User: A loop glutamate stands out at this site, lying against both CDR1 and CDR2 of a nanobody. The target is the bacterial UPF0339 protein PA0329.

Target sequence: MAAKFHLKKAKDGQFHFNLHAANGEIILTSELYKAKDSALGGIESVRKNSQRDGAFEVKPANNGKFHFVLKATNGQVVGQSQLYASQANAEAGVQSVKRATPEAGLSDES

Starting nanobody: DVQLQESGGGLVQAGGSLRLSCAASGSIDFDTPKGWWRQAPGKEREFVARIGLGGRIELADSVKGRFTISIDSAENTLALQMNRLKPEDTAVYYCFALFRDEYWGQGTQVTVSS

Backbone model:
């Protein structure tokens, strides 16, 4: 199974996407977008920025857990990870996103 | 997994104020896209306010200057402060959050009387 972006339409008509690793695990989630073209632009922003040094920031979350965000060059957050039990696990998740995005296709489920 | 619970609704006179709260349970904190929608009887659910990834705030034009959205990270709650309420603000108000999928609360009734 290859890595994939899954583009989805929410109940309120807005769009969002998840990045799935090759094993099916969701490793990055998106913003809500009012237009489909904006969500598609977000997918391309994730592809580009995930290959840029310094684009990821690993952050503490509540309950002693960790997550990371992926930023565009203008500082906007374009994606965020699941919660991880440790900083080391979150950093491994960053590497999973970097490996997944160059080859990830698109599943348009909207 | 994630459950959202609204509170703070009720009956208020026009010009009055209410503060809605939304508590989250489960594996989510409010660093995800989250916000408030509302639905008046016989109408479509409409956007009210959102805090997006990175903390960007968006308000519907109809509530700008009157409503404020905020987070209490210590309590893991999302709040909507509603000032200068009007009868047209009468609706069921829903909290939502997006983490992999969308999650919605059960809704809380806000009724604004003249």
């Amino acid at each position: 199974m290859a890595a994939k972006f899954h583009l989805k339409k929410a109940k309120d008509g807005q769009f969002h996407f998840n990045l799935h690793a090759a094993n099916g695990e969701i490793i990055l989630t998106s913003e809500l977008y009012k237009a489909k073209d904006s969500a598609l632009g977000g997918i391309e922003s994730v592809r580009k920025n995930s290959q840029r040094d310094g684009a990821f920031e690993v952050k503490p979350a509540n309950n002693g857990k960790f997550h990371f965000v992926l930023k565009a060059t203008n500082g906007q957050v374009v994606g965020q990870s699941q919660l991880y039990a440790s900083q080391a696990n979150a950093e491994a998740g960053v590497q999973s996103v970097k490996r997944a995005t160059p080859e990830a296709g698109l599943s348009d489920e909207s | 997994d994630v459950q959202l619970q609204e509170s703070g609704g009720g009956l208020v006179q026009a010009g009055g104020s209410l503060r809605l709260s939304c508590a989250a349970s489960g594996s989510i904190d409010f660093d995800t896209p989250k916000g408030w929608w509302r639905q008046a009887p016989g109408k479509e659910r409409e956007f009210v306010a959102r805090i997006g990834l990175g903390g960007r705030i968006e308000l519907a034009d109809s509530v700008k200057g009157r409503f404020t959205i905020s987070i209490d990270s210590a309590e893991n709650t999302l709040a909507l402060q509603m000032n200068r309420l009007k009868p047209e603000d009468t609706a069921v108000y829903y909290c939502f959050a997006l983490f992999r999928d969308e999650y919605w609360g059960q809704g809380t009734q806000v009724t604004v009387s003249s």

How do they meet?

Reply: All structures and binding outcomes here are computed, not measured. Numbering is sequential along each chain, not an antibody scheme. That glutamate, the target's Glu31, touches the binder's Pro33, Leu53 and Arg56, while CDR3 stretches from the target's Lys8 to Gln82. Each trial modifies the reference, the best design so far.

User: What does glutamine in place of Arg56 do in CDR2?

Reply: Predicted affinity is about the same. The salt bridge to the target's Glu31 fades to a faint touch, so it appears dispensable.

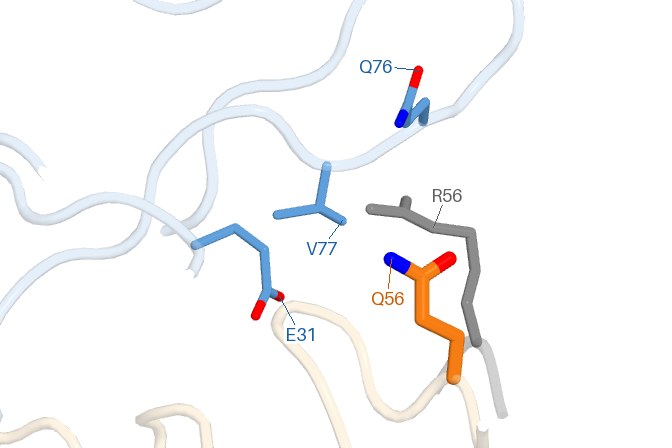
Glutamine in place of Arg56 near the target's Glu31, with the old side chain gray, the new orange and target residues blue. Here and below, any dashes link polar atoms that lie close in one sampled model; the text counts only contacts that most of the models share.

User: And glutamine in place of Gly52, with tyrosine in place of Arg100 in CDR3?

Reply: Predicted affinity hardly moves. Gln52 gains a hydrogen bond to the target's Leu32 backbone, and Tyr100 still reaches its Asn18, Ile26, Thr29 and Gln82. Losing the bonds from the binder's Leu53 and Glu58 may offset any gain.

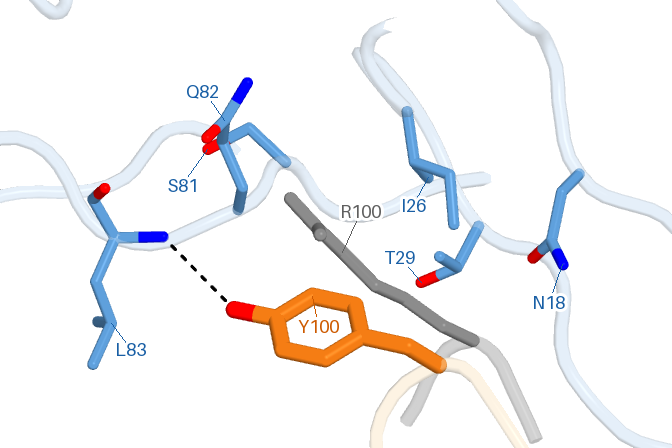
Tyrosine in place of Arg100, with the target's Asn18, Ile26, Thr29 and Gln82.

User: Tyrosine in place of Gly54, and tryptophan in place of Leu98?

Reply: Predicted affinity is far lower, with no reliable bound arrangement. Gly54 originally grazes the target's Val77, and Leu98 rests on its His16 and Leu32. Either large ring could crowd the interface.

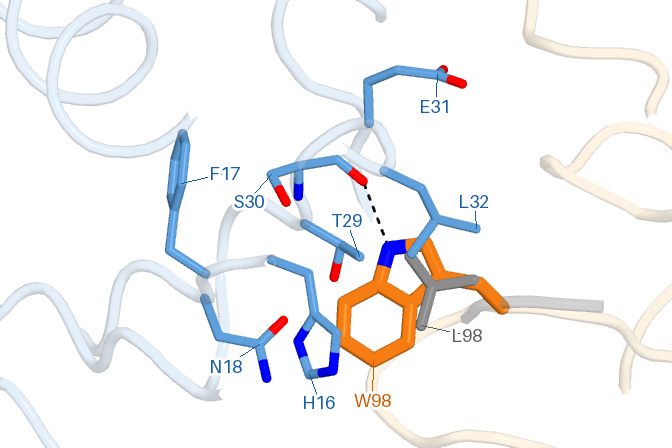
Tryptophan in place of Leu98, by the target's His16 and Leu32.

User: How about aspartate in place of Arg56 and serine in place of Leu98?

Reply: Predicted affinity falls sharply, and the binder cannot be placed confidently. Aspartate might repel the target's Glu31, while serine offers little nonpolar surface to its Leu32. Their effects cannot be separated.

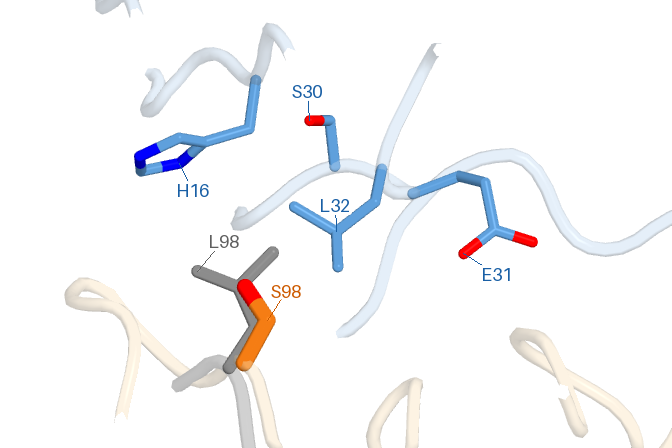
Serine in place of Leu98, near the target's His16 and Leu32.

User: Leucine in place of Thr32 in CDR1, with histidine in place of Leu53?

Reply: The pair gives much lower predicted affinity and no dependable complex. Thr32 only brushes the target's Gln80, whereas Leu53 nestles against its Glu31, Val77, Gly79 and Gln80. A polar ring may fit poorly there, though either replacement could be responsible.

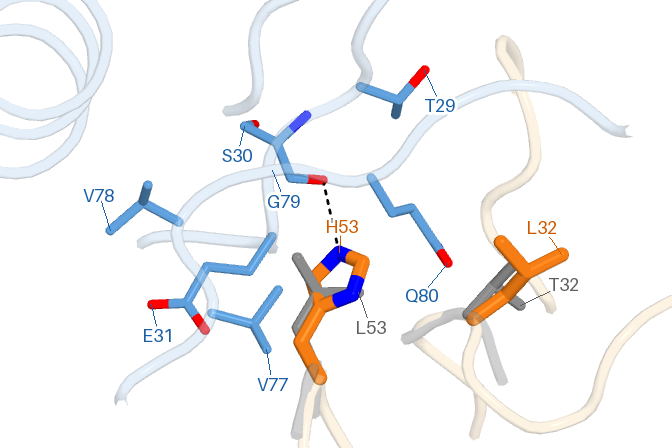
Histidine in place of Leu53 and leucine in place of Thr32, by the target's Glu31, Val77 and Gln80.

User: Glutamate in place of Phe30, in CDR1?

Reply: Predicted affinity is essentially unchanged. Phe30 has no stable partner, and glutamate merely skims the target's Lys59. Neighboring binder residues gain hydrogen bonds to the target's Asn62 and His67, to no evident benefit.

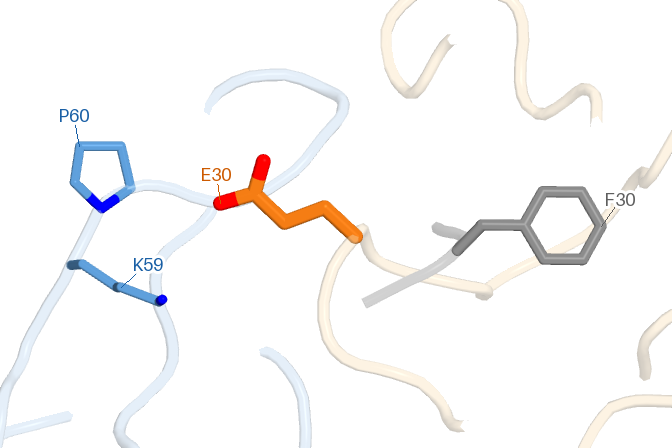
Glutamate in place of Phe30, near the target's Lys59 and Pro60.

User: Tryptophan in place of Leu53, plus isoleucine in place of Phe99?

Reply: Predicted affinity is much lower, without a credible docking. Tryptophan may be too large for leucine's niche, or isoleucine may poorly replace the ring lying on the target's Gln82.

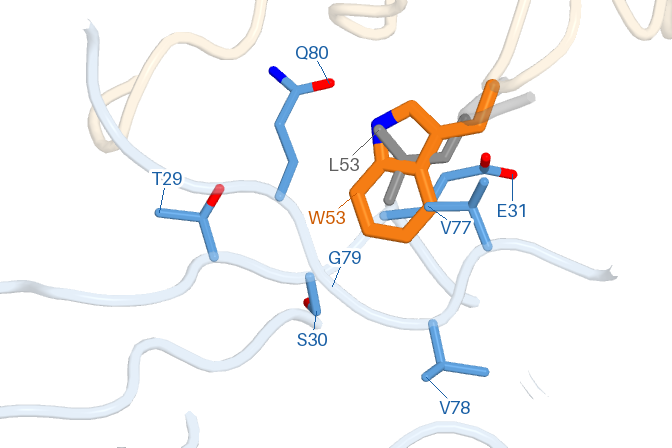
Tryptophan in place of Leu53, among the target's Glu31, Val77, Gly79 and Gln80.

User: Leucine in place of Gly54, alone?

Reply: This gives far lower predicted affinity, and no trustworthy pose. The turn beside the target's Val77 probably needs glycine's smallness or backbone freedom, which could also explain the earlier tyrosine result.

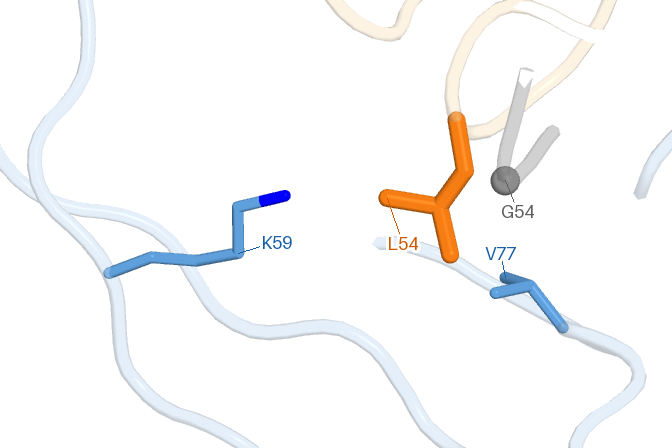
Leucine in place of Gly54, with the target's Lys59 and Val77.

User: Phenylalanine in place of Leu53, and leucine in place of Phe99?

Reply: Predicted affinity is lower. Phe53 adds contact with the target's Ser30 but loses the backbone hydrogen bond to Glu31. Leu99 leaves the target's Gln82 for a backbone bond to Thr29, and the binder's Arg100 also loses its Gln82 bond. Any of these losses could matter.

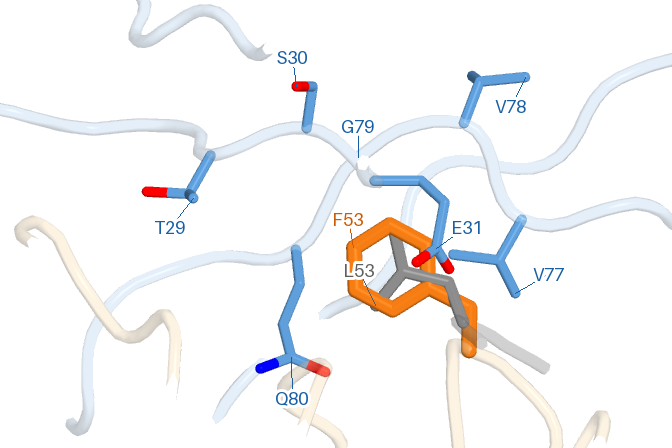
Phenylalanine in place of Leu53, beside the target's Ser30, Glu31 and Val77.

User: What about lysine in place of Leu53?

Reply: Predicted affinity drops steeply, leaving no convincing complex. Although the target's Glu31 is close, the patch around its Val77 and Gly79 seems to need leucine's nonpolar shape more than a positive charge.

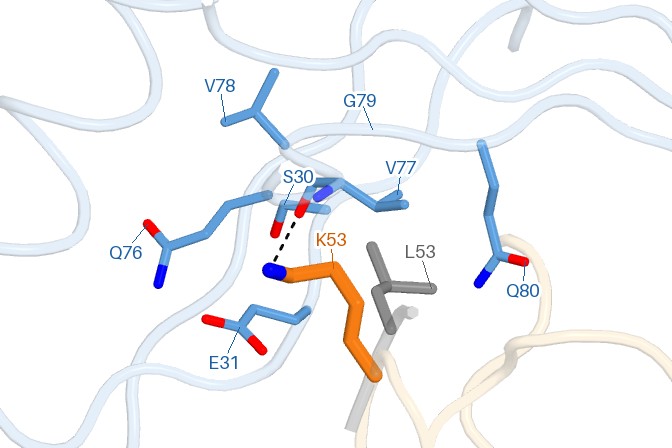
Lysine in place of Leu53, near the target's Glu31, Val77 and Gly79.

User: Tyrosine in place of Phe99, with glutamine in place of Arg100?

Reply: Predicted affinity is higher, and this becomes the reference. Tyr99 keeps a ring on the target's Gln82. Gln100 retains the backbone bond to the target's Asn18 and contact with Ile26, but releases Thr29 and Gln82. The binder's Asp31 gains a backbone bond to the target's Gln80. Neither replacement can be credited alone.

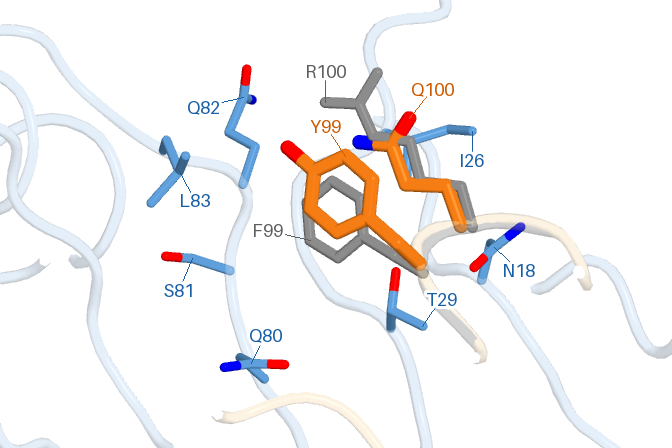
Glutamine in place of Arg100 and tyrosine in place of Phe99, with the target's Asn18, Ile26 and Gln82.

User: Arginine in place of Asp29 in CDR1, and lysine in place of Leu98?

Reply: The result is lower predicted affinity. Arg29 turns glancing contacts into hydrogen bonds with the target's His67 and Ser81, and Lys98 bonds to its Ser30 backbone. However, Tyr99 leaves the target's Gln82, and placing a charge against its Leu32 may be costly.

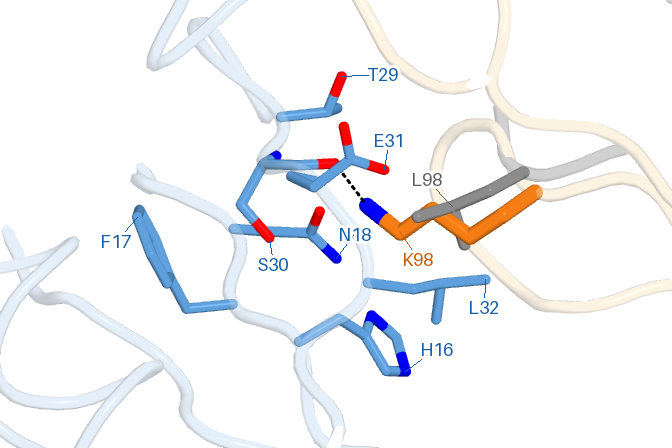
Lysine in place of Leu98, by the target's His16, Ser30 and Leu32.

User: Tryptophan in place of Asp29, and histidine in place of Arg56?

Reply: Predicted affinity is higher, so both are carried forward. Neither new residue holds a lasting contact, and the salt bridge to the target's Glu31 disappears. The benefit may be indirect: in CDR1, Phe30 now lies against the target's His67 and Leu83, and Ser27 bonds to its Asn63.

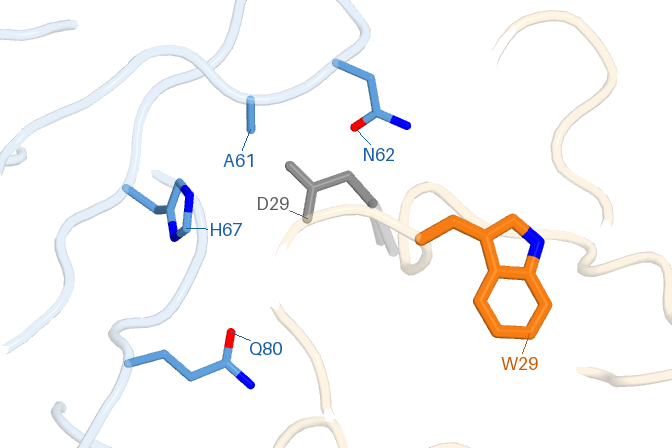
Tryptophan in place of Asp29, near the target's Ala61, Asn62, His67 and Gln80.

User: Glutamate in place of Phe30 together with phenylalanine in place of Leu53?

Reply: Here predicted affinity is lower. Glutamate gives up the ring's packing against the target's Ala61, His67 and Leu83. Phe53 keeps leucine's contacts and adds the target's Val78, but touching more need not mean fitting better.

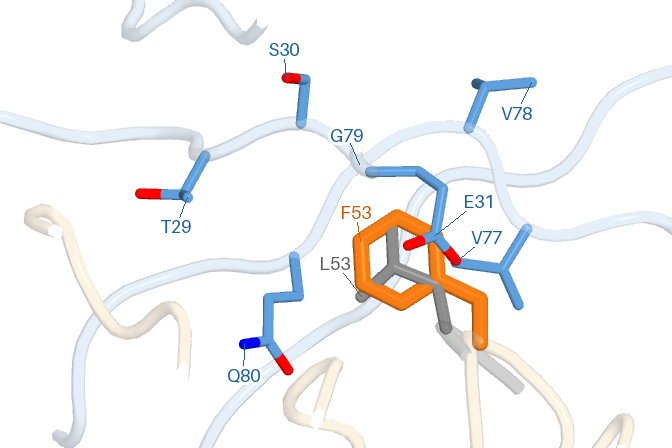
Phenylalanine in place of Leu53, with the target's Glu31, Val77 and Val78.

User: Leucine in place of Glu102, in CDR3?

Reply: This yields higher predicted affinity and becomes the reference. Glutamate touches the target's Ala10 and bonds to its Lys11 backbone. Leucine trades that bond for contact with the target's Leu32, probably extending the nonpolar cluster formed with the binder's Phe96 and Leu98.

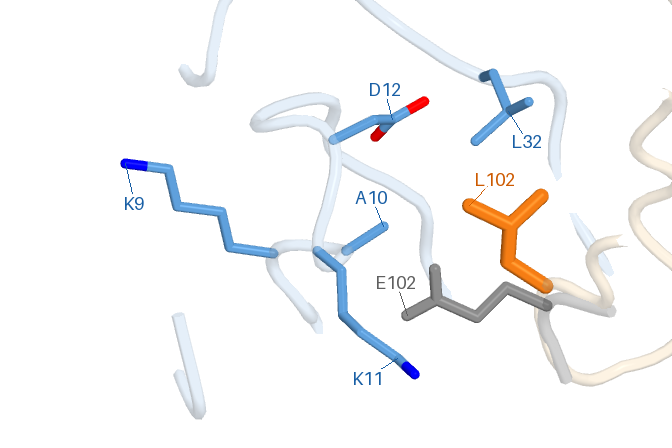
Leucine in place of Glu102, by the target's Ala10, Lys11 and Leu32.

User: And glutamate in place of Phe30 alone, on this reference?

Reply: Predicted affinity stays roughly level, so the reference stands. Glutamate keeps the target's Ala61 but loses His67 and Leu83. That packing therefore seems optional, which points to Phe53 as the likelier cause of the earlier pair's decline.

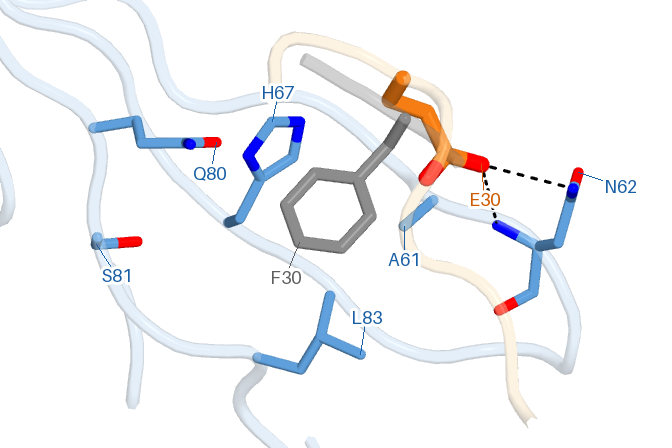
Glutamate in place of Phe30, near the target's Ala61, His67 and Leu83.

User: Which design is best overall?

Reply: The one carrying Trp29, His56, Tyr99, Gln100 and Leu102. Its predicted affinity is far higher than the starting design's, though the modelled interface is only moderately confident.

Final nanobody: DVQLQESGGGLVQAGGSLRLSCAASGSIWFDTPKGWWRQAPGKEREFVARIGLGGHIELADSVKGRFTISIDSAENTLALQMNRLKPEDTAVYYCFALYQDLYWGQGTQVTVSS

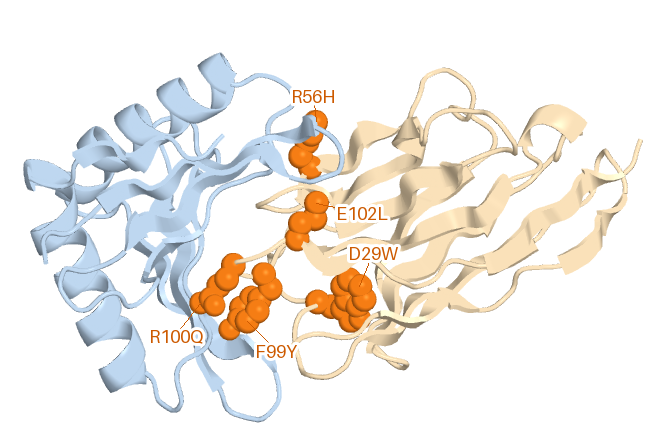
The final complex, with the target pale blue, the binder pale orange and side chains that differ from the start as orange spheres.

User: What does this target want from a binder?

Reply: The predictions favor leucine at binder position 53, against the target's Glu31 and Val77 through Gln80, with glycine at 54. They favor nonpolar side chains around the target's Leu32, supplied by Phe96, Leu98 and Leu102, and an aromatic ring at 99 on its Gln82, although positions 98 and 99 change only alongside others.

Binder position 100 bonds to the target's Asn18 through its backbone and accepts varied side chains. The binder's Asp31, Glu58 and Asp101 form salt bridges with the target's Lys59, Lys34 and Lys8, but no replacement tests them. Binder positions 30 and 56 look more forgiving.

The predictions argue against charge or rings at 53, bulk at 54, and probably any departure from a medium-sized nonpolar residue at 98.